The surface this nanobody covers on mycothiol acetyltransferase from Paracoccaceae is made of β-strands and their adjoining loops, with leucines lying among acidic and basic side chains. Every structure and binding outcome described here comes from prediction, and none has been measured.

Target sequence: MTPIELEVLHAKASESPWSARSFEQQLAQPGAILATYPHAFALGCVTLDEAELLQIATDPSYQRKGCGRMMLDQFETLARERDCTRLLLEVAAHNAPAIALYTKAGWQLDGVRAKYYRLKNGQRADALLMSKSI

Starting nanobody: QLQLVESGGGLVQAGGSMRLSCAASRNDPNLLVGWHRQAPGKQRELVAKIQFRNPKYADSVKGRFTISRDNTKNTVYLQMNSLKVEDTAVYYCAAGEGYFQFDYWGQGTQVTVSS

Predicted complex (target, then binder):
Amino acid sequence: MTPIELEVLHAKASESPWSARSFEQQLAQPGAILATYPHAFALGCVTLDEAELLQIATDPSYQRKGCGRMMLDQFETLARERDCTRLLLEVAAHNAPAIALYTKAGWQLDGVRAKYYRLKNGQRADALLMSKSI
Amino acid sequence: QLQLVESGGGLVQAGGSMRLSCAASRNDPNLLVGWHRQAPGKQRELVAKIQFRNPKYADSVKGRFTISRDNTKNTVYLQMNSLKVEDTAVYYCAAGEGYFQFDYWGQGTQVTVSS
Repeated sequence: MTPIELEVLHAKASESPWSARSFEQQLAQPGAILATYPHAFALGCVTLDEAELLQIATDPSYQRKGCGRMMLDQFETLARERDCTRLLLEVAAHNAPAIALYTKAGWQLDGVRAKYYRLKNGQRADALLMSKSI
Repeated sequence: QLQLVESGGGLVQAGGSMRLSCAASRNDPNLLVGWHRQAPGKQRELVAKIQFRNPKYADSVKGRFTISRDNTKNTVYLQMNSLKVEDTAVYYCAAGEGYFQFDYWGQGTQVTVSS
């Protein structure tokens, strides 16, 4: 998928979509990994032996059961190919569907970044720091 | 808003040991702390990091360097054993509030390994 295609899909799936320029810049990083599936993607970055999941999205019009889990499994496969031993992510504490997905996929809570996200109402929300050993 | 102060650098003979310290101005149990180094004419590289009691190392220092945290002193240590001449560099302590981004940097401490 091109940075423009990622932008279009992300805009459908996220309330805080990245621009095509942001995708292009991230994909140019030495540790960048991108898992793609028709109408879905997972983007991350490897540093040392750890991979951070930066963005995961599925087009809402083409969602099916297990699509989010499939993208996590593909991301994990790519990380293993890079010899990673841990996966990392940050998720808004109020994003209950994503937290449930990650928990069922074997991710654990490591910590909380207080008041990291700025909400539309001007309040701030915590980010959960989650990880999975692989 | 976060200050990092390195100490412990200096001159050491090859095969020797040295411990660097990085004191943080506040206690943050989620703080990512890393040691980077920059040799003359080379790019800065991450050599070790620690977050949530989980140390990680670059291949070039695995088995020789150990990073640790003393939460009671808000201090992170880098124990460097079996030092080689190629370990000669300015060593920087850096910290961030996420998993990968280092937003705060110390001034650096020189480590010189002589043959």

Numbering runs sequentially along each chain and follows no antibody scheme. In the starting model, the binder's CDR2 places Lys49, Asn54 and Lys56 around target Leu48, Asp49 and Glu50, while its Phe52 lies against target Asp110, Gly111 and Leu129. From CDR3, Tyr99 and Phe100 rest on the strands, and Glu97 meets target Arg113. Framework Leu46 touches target Leu48, and CDR1 Asn30 hydrogen-bonds to the backbone of target Val112. Each variant is built on and compared with the current lead, initially this starting design.

Our model suggests that Phe52Met, in CDR2, hinders recognition of the target. The phenylalanine ring covers target Asp110, Gly111 and Leu129, and a flexible methionine may fill that space less well. The variant cannot be placed reliably on the target, however, so its contacts are unknown. Phe52 stays.

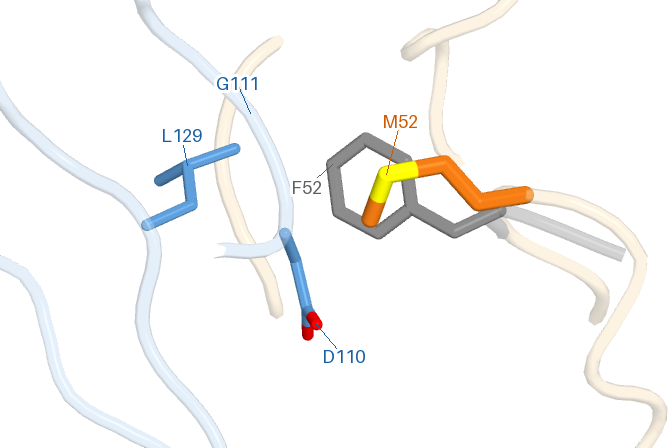
Phe52Met beside target Asp110, Gly111 and Leu129, with the old side chain gray, the new one orange and target residues blue. Here and below, any dashes link polar atoms that lie close in one sampled model; some don't hold up in repeat predictions, and the text doesn't count them.

Computationally, the binder carrying Lys56Arg in CDR2 binds far more favorably than the current lead. Lysine forms a salt bridge with target Asp49 and only rests against Glu50. Arginine bridges to both acids and keeps the hydrogen bond to target Thr85. Its broad guanidinium group can engage neighboring carboxylates together, which plausibly outweighs the continued closeness of positively charged target Arg86. This variant becomes the current lead.

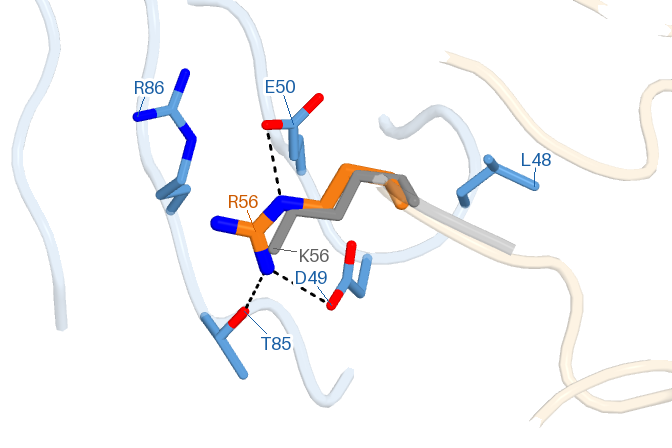
Lys56Arg among target Asp49, Glu50, Thr85 and Arg86.

Tyr99Leu, in CDR3, likely makes the nanobody a looser binder. Tyrosine lies against target Leu88, Leu89, Leu129 and Met130 and hydrogen-bonds to Asp110. Leucine retains target Leu89 and Leu129 and leans on Glu52 and Glu90, but loses Leu88, Asp110 and Met130. It seems too short to span this site, and is not kept.

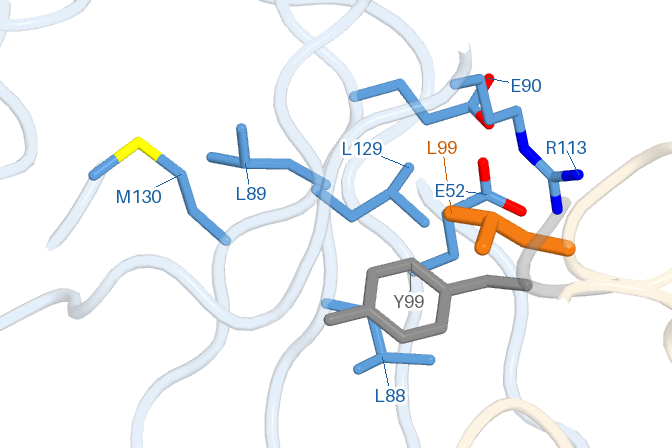
Tyr99Leu with target Glu52, Leu88, Leu89, Glu90, Leu129 and Met130.

For the Ala58Arg/Glu97Arg/Tyr99Glu variant, predicted affinity declines sharply. CDR2 position 58 only grazes target Leu48 with either residue. In CDR3, Arg97 loses the backbone hydrogen bond to target Arg113 and sets a like charge beside it, while Glu99 holds none of tyrosine's contacts. The binder also shifts on the target. Repulsion and lost packing could both contribute, but their effects cannot be separated here, and the set is dropped.

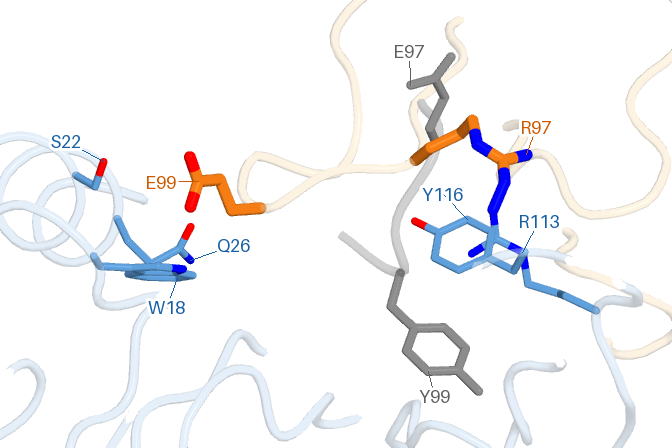
Tyr99Glu and Glu97Arg, with the old binder overlaid on the new pose, near target Trp18, Ser22, Gln26, Arg113 and Tyr116.

Our model suggests that Arg53Gly, in CDR2, enhances recognition of the target. Neither residue makes a lasting contact with it, so the contacts do not explain the gain. Glycine might let the loop settle more comfortably, though that is conjecture. Gly53 joins Arg56 in the current lead.

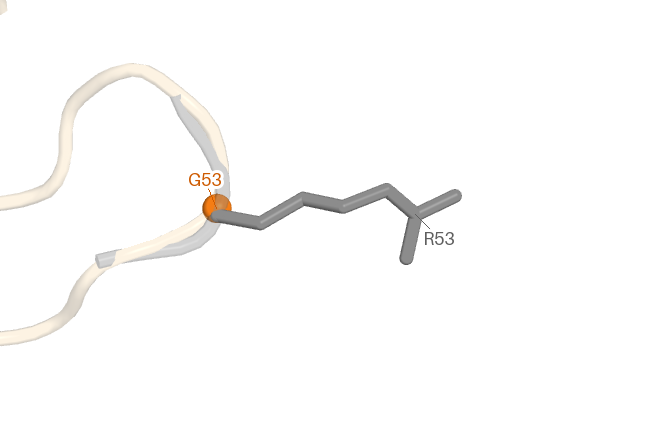
Arg53Gly, with no target residue near enough to draw.

In the calculations, the binder carrying Gly98Tyr in CDR3 binds less favorably than the current lead. Glycine just brushes target Glu90 and Arg113, whereas tyrosine lies against target Tyr116 and hydrogen-bonds to it. Added contacts therefore need not mean a better design. The cost may lie in the loop, since glycine allows backbone shapes that other residues resist. Gly98 stays.

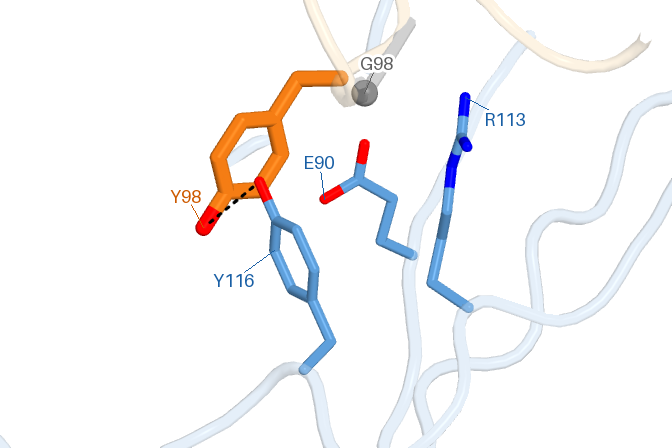
Gly98Tyr near target Glu90, Arg113 and Tyr116.

Tyr57Leu, in CDR2, is expected to make binding neither tighter nor looser. Both side chains merely skim target Leu48, so the interface probably depends little on this ring. The current lead keeps Tyr57.

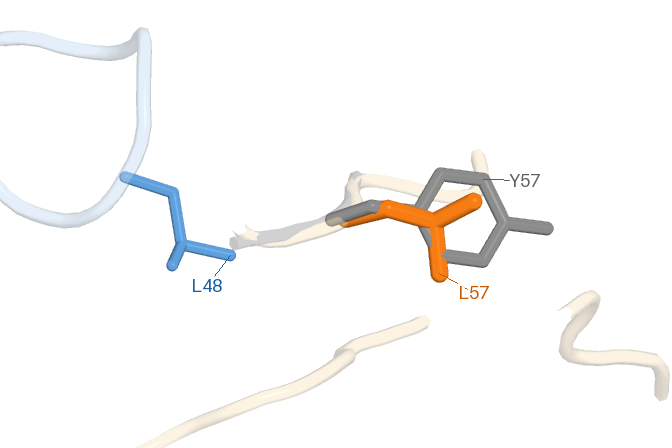
Tyr57Leu next to target Leu48.

For the Lys49Phe variant, computed affinity falls steeply. This CDR2 lysine both rests on target Leu48 and forms a salt bridge with target Glu50. Phenylalanine preserves the leucine contact but has no charge to offer the acid, which points to the salt bridge as the important loss. Binder Asn54 also parts from target Arg86, and binder Phe100 from target Glu52. The substitution is rejected.

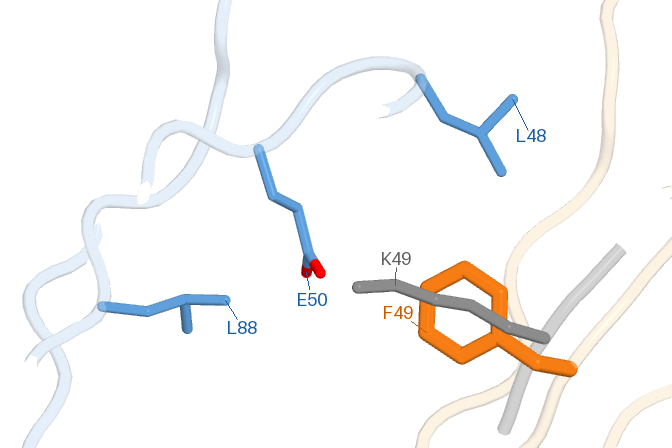
Lys49Phe with target Leu48, Glu50 and Leu88.

Modelling indicates that Phe52Leu hinders recognition of the target. Leucine still touches target Asp110 but no longer reaches Gly111 or Leu129. Together with the methionine result, this suggests that hydrophobicity alone is insufficient and that the patch suits a broad, flat ring. Phe52 is retained.

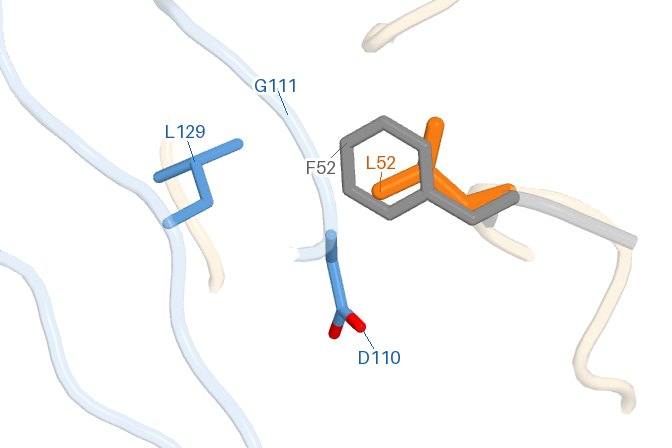
Phe52Leu beside target Asp110, Gly111 and Leu129.

Computationally, the Lys49Asn binder compares very unfavorably with the current lead. The short, neutral asparagine holds neither target Leu48 nor Glu50. Binder Arg56 also loses its salt bridge to target Asp49 and its hydrogen bond to target Thr85. Lysine's length and charge may thus help seat this whole part of CDR2, and Lys49 stays.

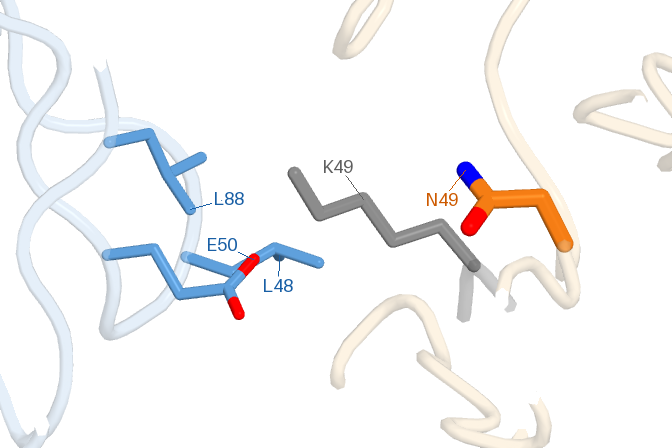
Lys49Asn with target Leu48, Glu50 and Leu88.

Tyr99Arg is predicted to leave the nanobody about as tight a binder as the current lead. Arginine preserves tyrosine's packing against target Leu88 and Leu129 and the hydrogen bonds to Glu90 and the Met130 backbone. The hydrogen bond to target Asp110 becomes a salt bridge, and binder Glu97 gains one with target Arg113. Lost packing on target Leu89 and the nearby charge of target Arg86 may offset these gains. Tyr99 remains.

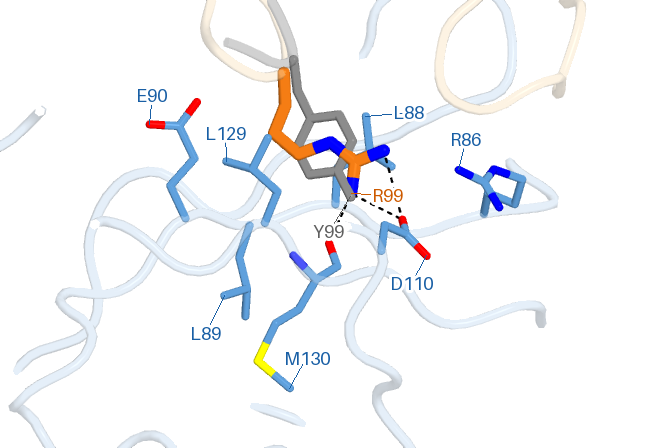
Tyr99Arg among target Arg86, Leu88, Glu90, Asp110, Leu129 and Met130.

For the Tyr99Lys variant, modelled affinity declines greatly. Lysine pairs with target Glu52 and Glu90, abandoning the leucines, Asp110 and Met130 that tyrosine contacts. Arginine carries the same charge and is tolerated, so where the side chain settles appears to matter more than its charge. The current lead is unchanged.

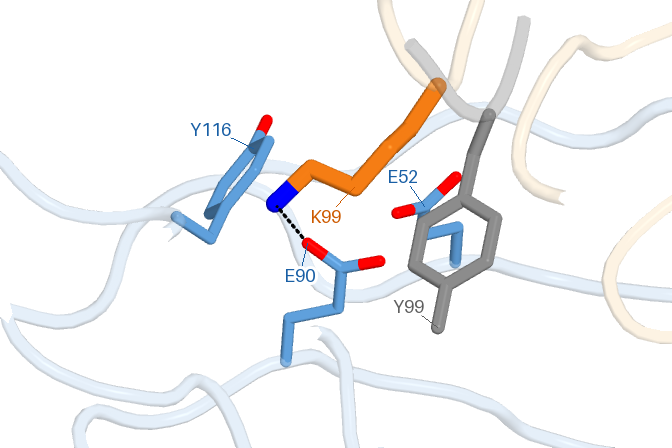
Tyr99Lys, with the old binder overlaid on the new pose, near target Glu52, Glu90 and Tyr116.

Our model suggests that Lys49Val/Ala58Tyr/Glu97Tyr severely hinders recognition of the target. In the current lead, Lys49 engages target Leu48 and Glu50, Ala58 grazes target Leu48, and the Glu97 backbone bonds to target Arg113. The variant yields no dependable bound arrangement to compare. Removing the lysine's charge is a reasonable suspect, given the other substitutions there, but it is not isolated. None of these changes is kept.

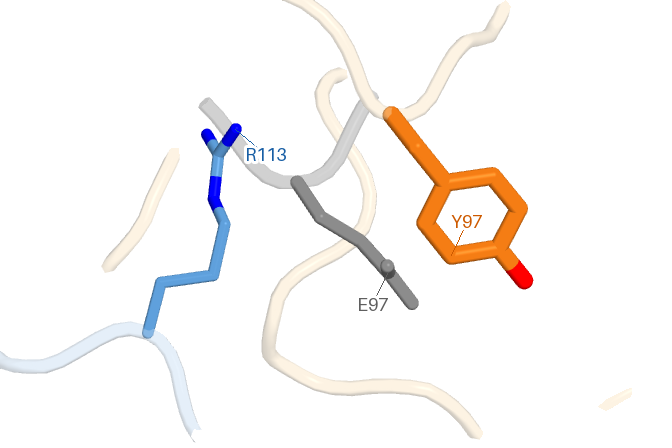
Glu97Tyr near target Arg113.

In the calculations, the binder carrying Arg56Ile binds much less favorably than the current lead. Isoleucine rests against target Leu48 and Glu50 but cannot reproduce arginine's salt bridges to Asp49 and Glu50 or its hydrogen bond to Thr85. Binder Lys49 also slips off target Leu48. Nonpolar contact seems a poor exchange for charge pairing on this acidic stretch, and Arg56 stays.

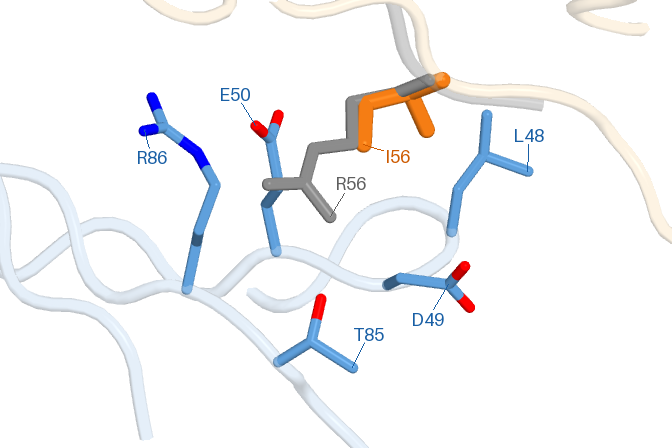
Arg56Ile among target Leu48, Asp49, Glu50, Thr85 and Arg86.

Phe52Tyr/Gly98Asp/Tyr99Gly is expected to give a looser binder. The nanobody moves, and Tyr52 trades target Asp110 and Gly111 for Leu88 and a hydrogen bond to Glu90, while keeping Leu129. Asp98 only brushes target Tyr116, and Gly99 replaces tyrosine's network with a glancing touch on target Glu52. New contacts, including binder Lys49 with target Thr47, may compensate in part. No single substitution can be blamed, and the set is dropped.

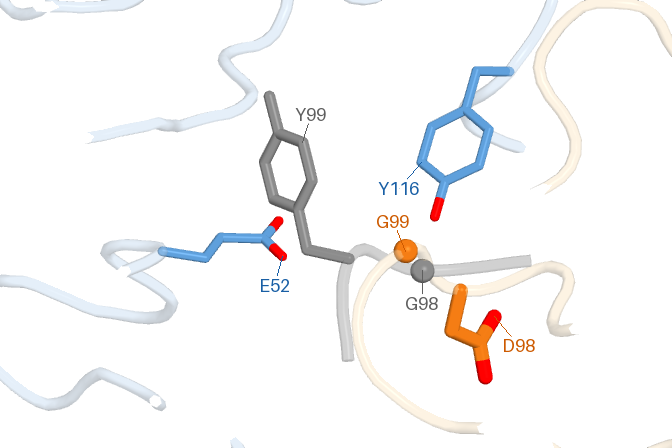
Tyr99Gly and Gly98Asp, with the old binder overlaid on the new pose, near target Glu52 and Tyr116.

For the Asn54Phe/Phe100Met/Gln101Glu variant, predicted affinity improves. In CDR2, Phe54 lies against target Arg86 as asparagine does, perhaps offering the cation an aromatic face. In CDR3, Met100 keeps target Thr47 and Glu52 and adds Ala51, possibly because a flexible chain follows the surface better. Binder position 101 has no persistent contact before or after, while Arg56 gains packing against target Asp49. The credit belongs to the set as a whole, and all three enter the current lead.

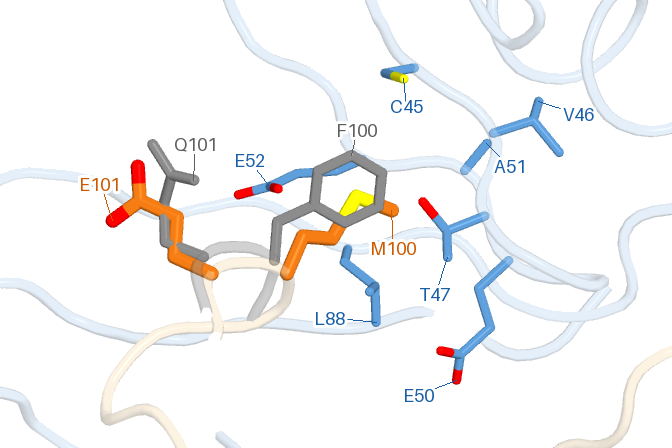
Phe100Met and Gln101Glu, with target residues including Thr47, Ala51 and Glu52.

Our model suggests that Tyr99Trp has little effect on recognition of the target. Tryptophan keeps the packing on target Leu88, Leu89, Leu129 and Met130 and extends it to Asp110 and Ser131. It hydrogen-bonds to the backbone of target Leu89 in place of tyrosine's bonds to Asp110 and Met130. Meanwhile, binder Arg56 loses its packing on target Asp49, and binder Met100 on target Ala51. Gains and losses apparently balance, and Tyr99 stays.

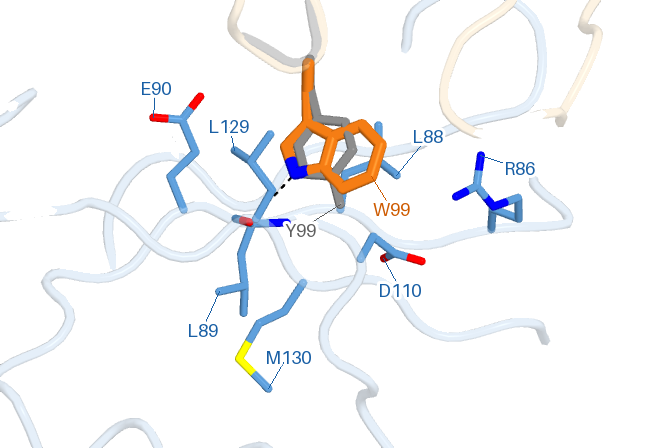
Tyr99Trp among target Leu88, Leu89, Asp110, Leu129 and Met130.

The best design overall carries Arg53Gly/Asn54Phe/Lys56Arg/Phe100Met/Gln101Glu. It is predicted to bind far better than the starting nanobody, with moderate confidence in the modelled interface.

Final sequence: QLQLVESGGGLVQAGGSMRLSCAASRNDPNLLVGWHRQAPGKQRELVAKIQFGFPRYADSVKGRFTISRDNTKNTVYLQMNSLKVEDTAVYYCAAGEGYMEFDYWGQGTQVTVSS

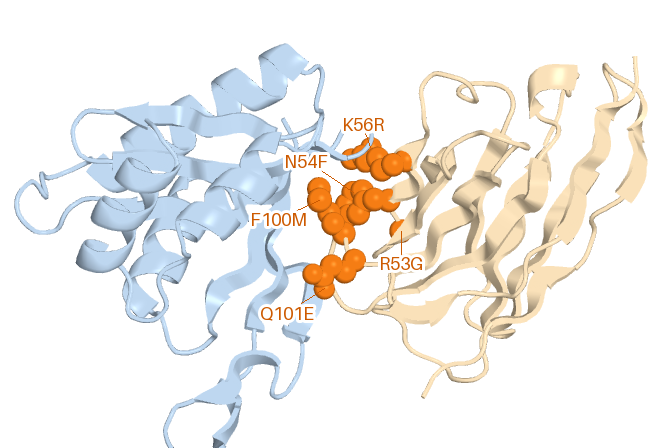
The whole final complex, with the target pale blue, the binder pale orange and side chains that differ from the start as orange spheres.

Against this target, the predictions favor long, positively charged side chains at binder positions 49 and 56: lysine facing target Leu48 and Glu50, and arginine spanning target Asp49 and Glu50. They also favor phenylalanine at binder position 52, over target Asp110, Gly111 and Leu129. Binder position 99 does best with a large side chain that lies across target Leu88 and Leu129 and reaches Asp110 and Met130, a role that tyrosine, arginine and tryptophan fill about equally. Around these anchors, the models prefer Gly53 and, as a group, Phe54, Met100 and Glu101.

On the binder, the predictions argue against neutral replacements at 49 or 56, leucine or methionine at 52, and a bulky ring in place of Gly98. They also disfavor residues at 99 that fall short of its site or turn away from it, even when those residues find new salt bridges.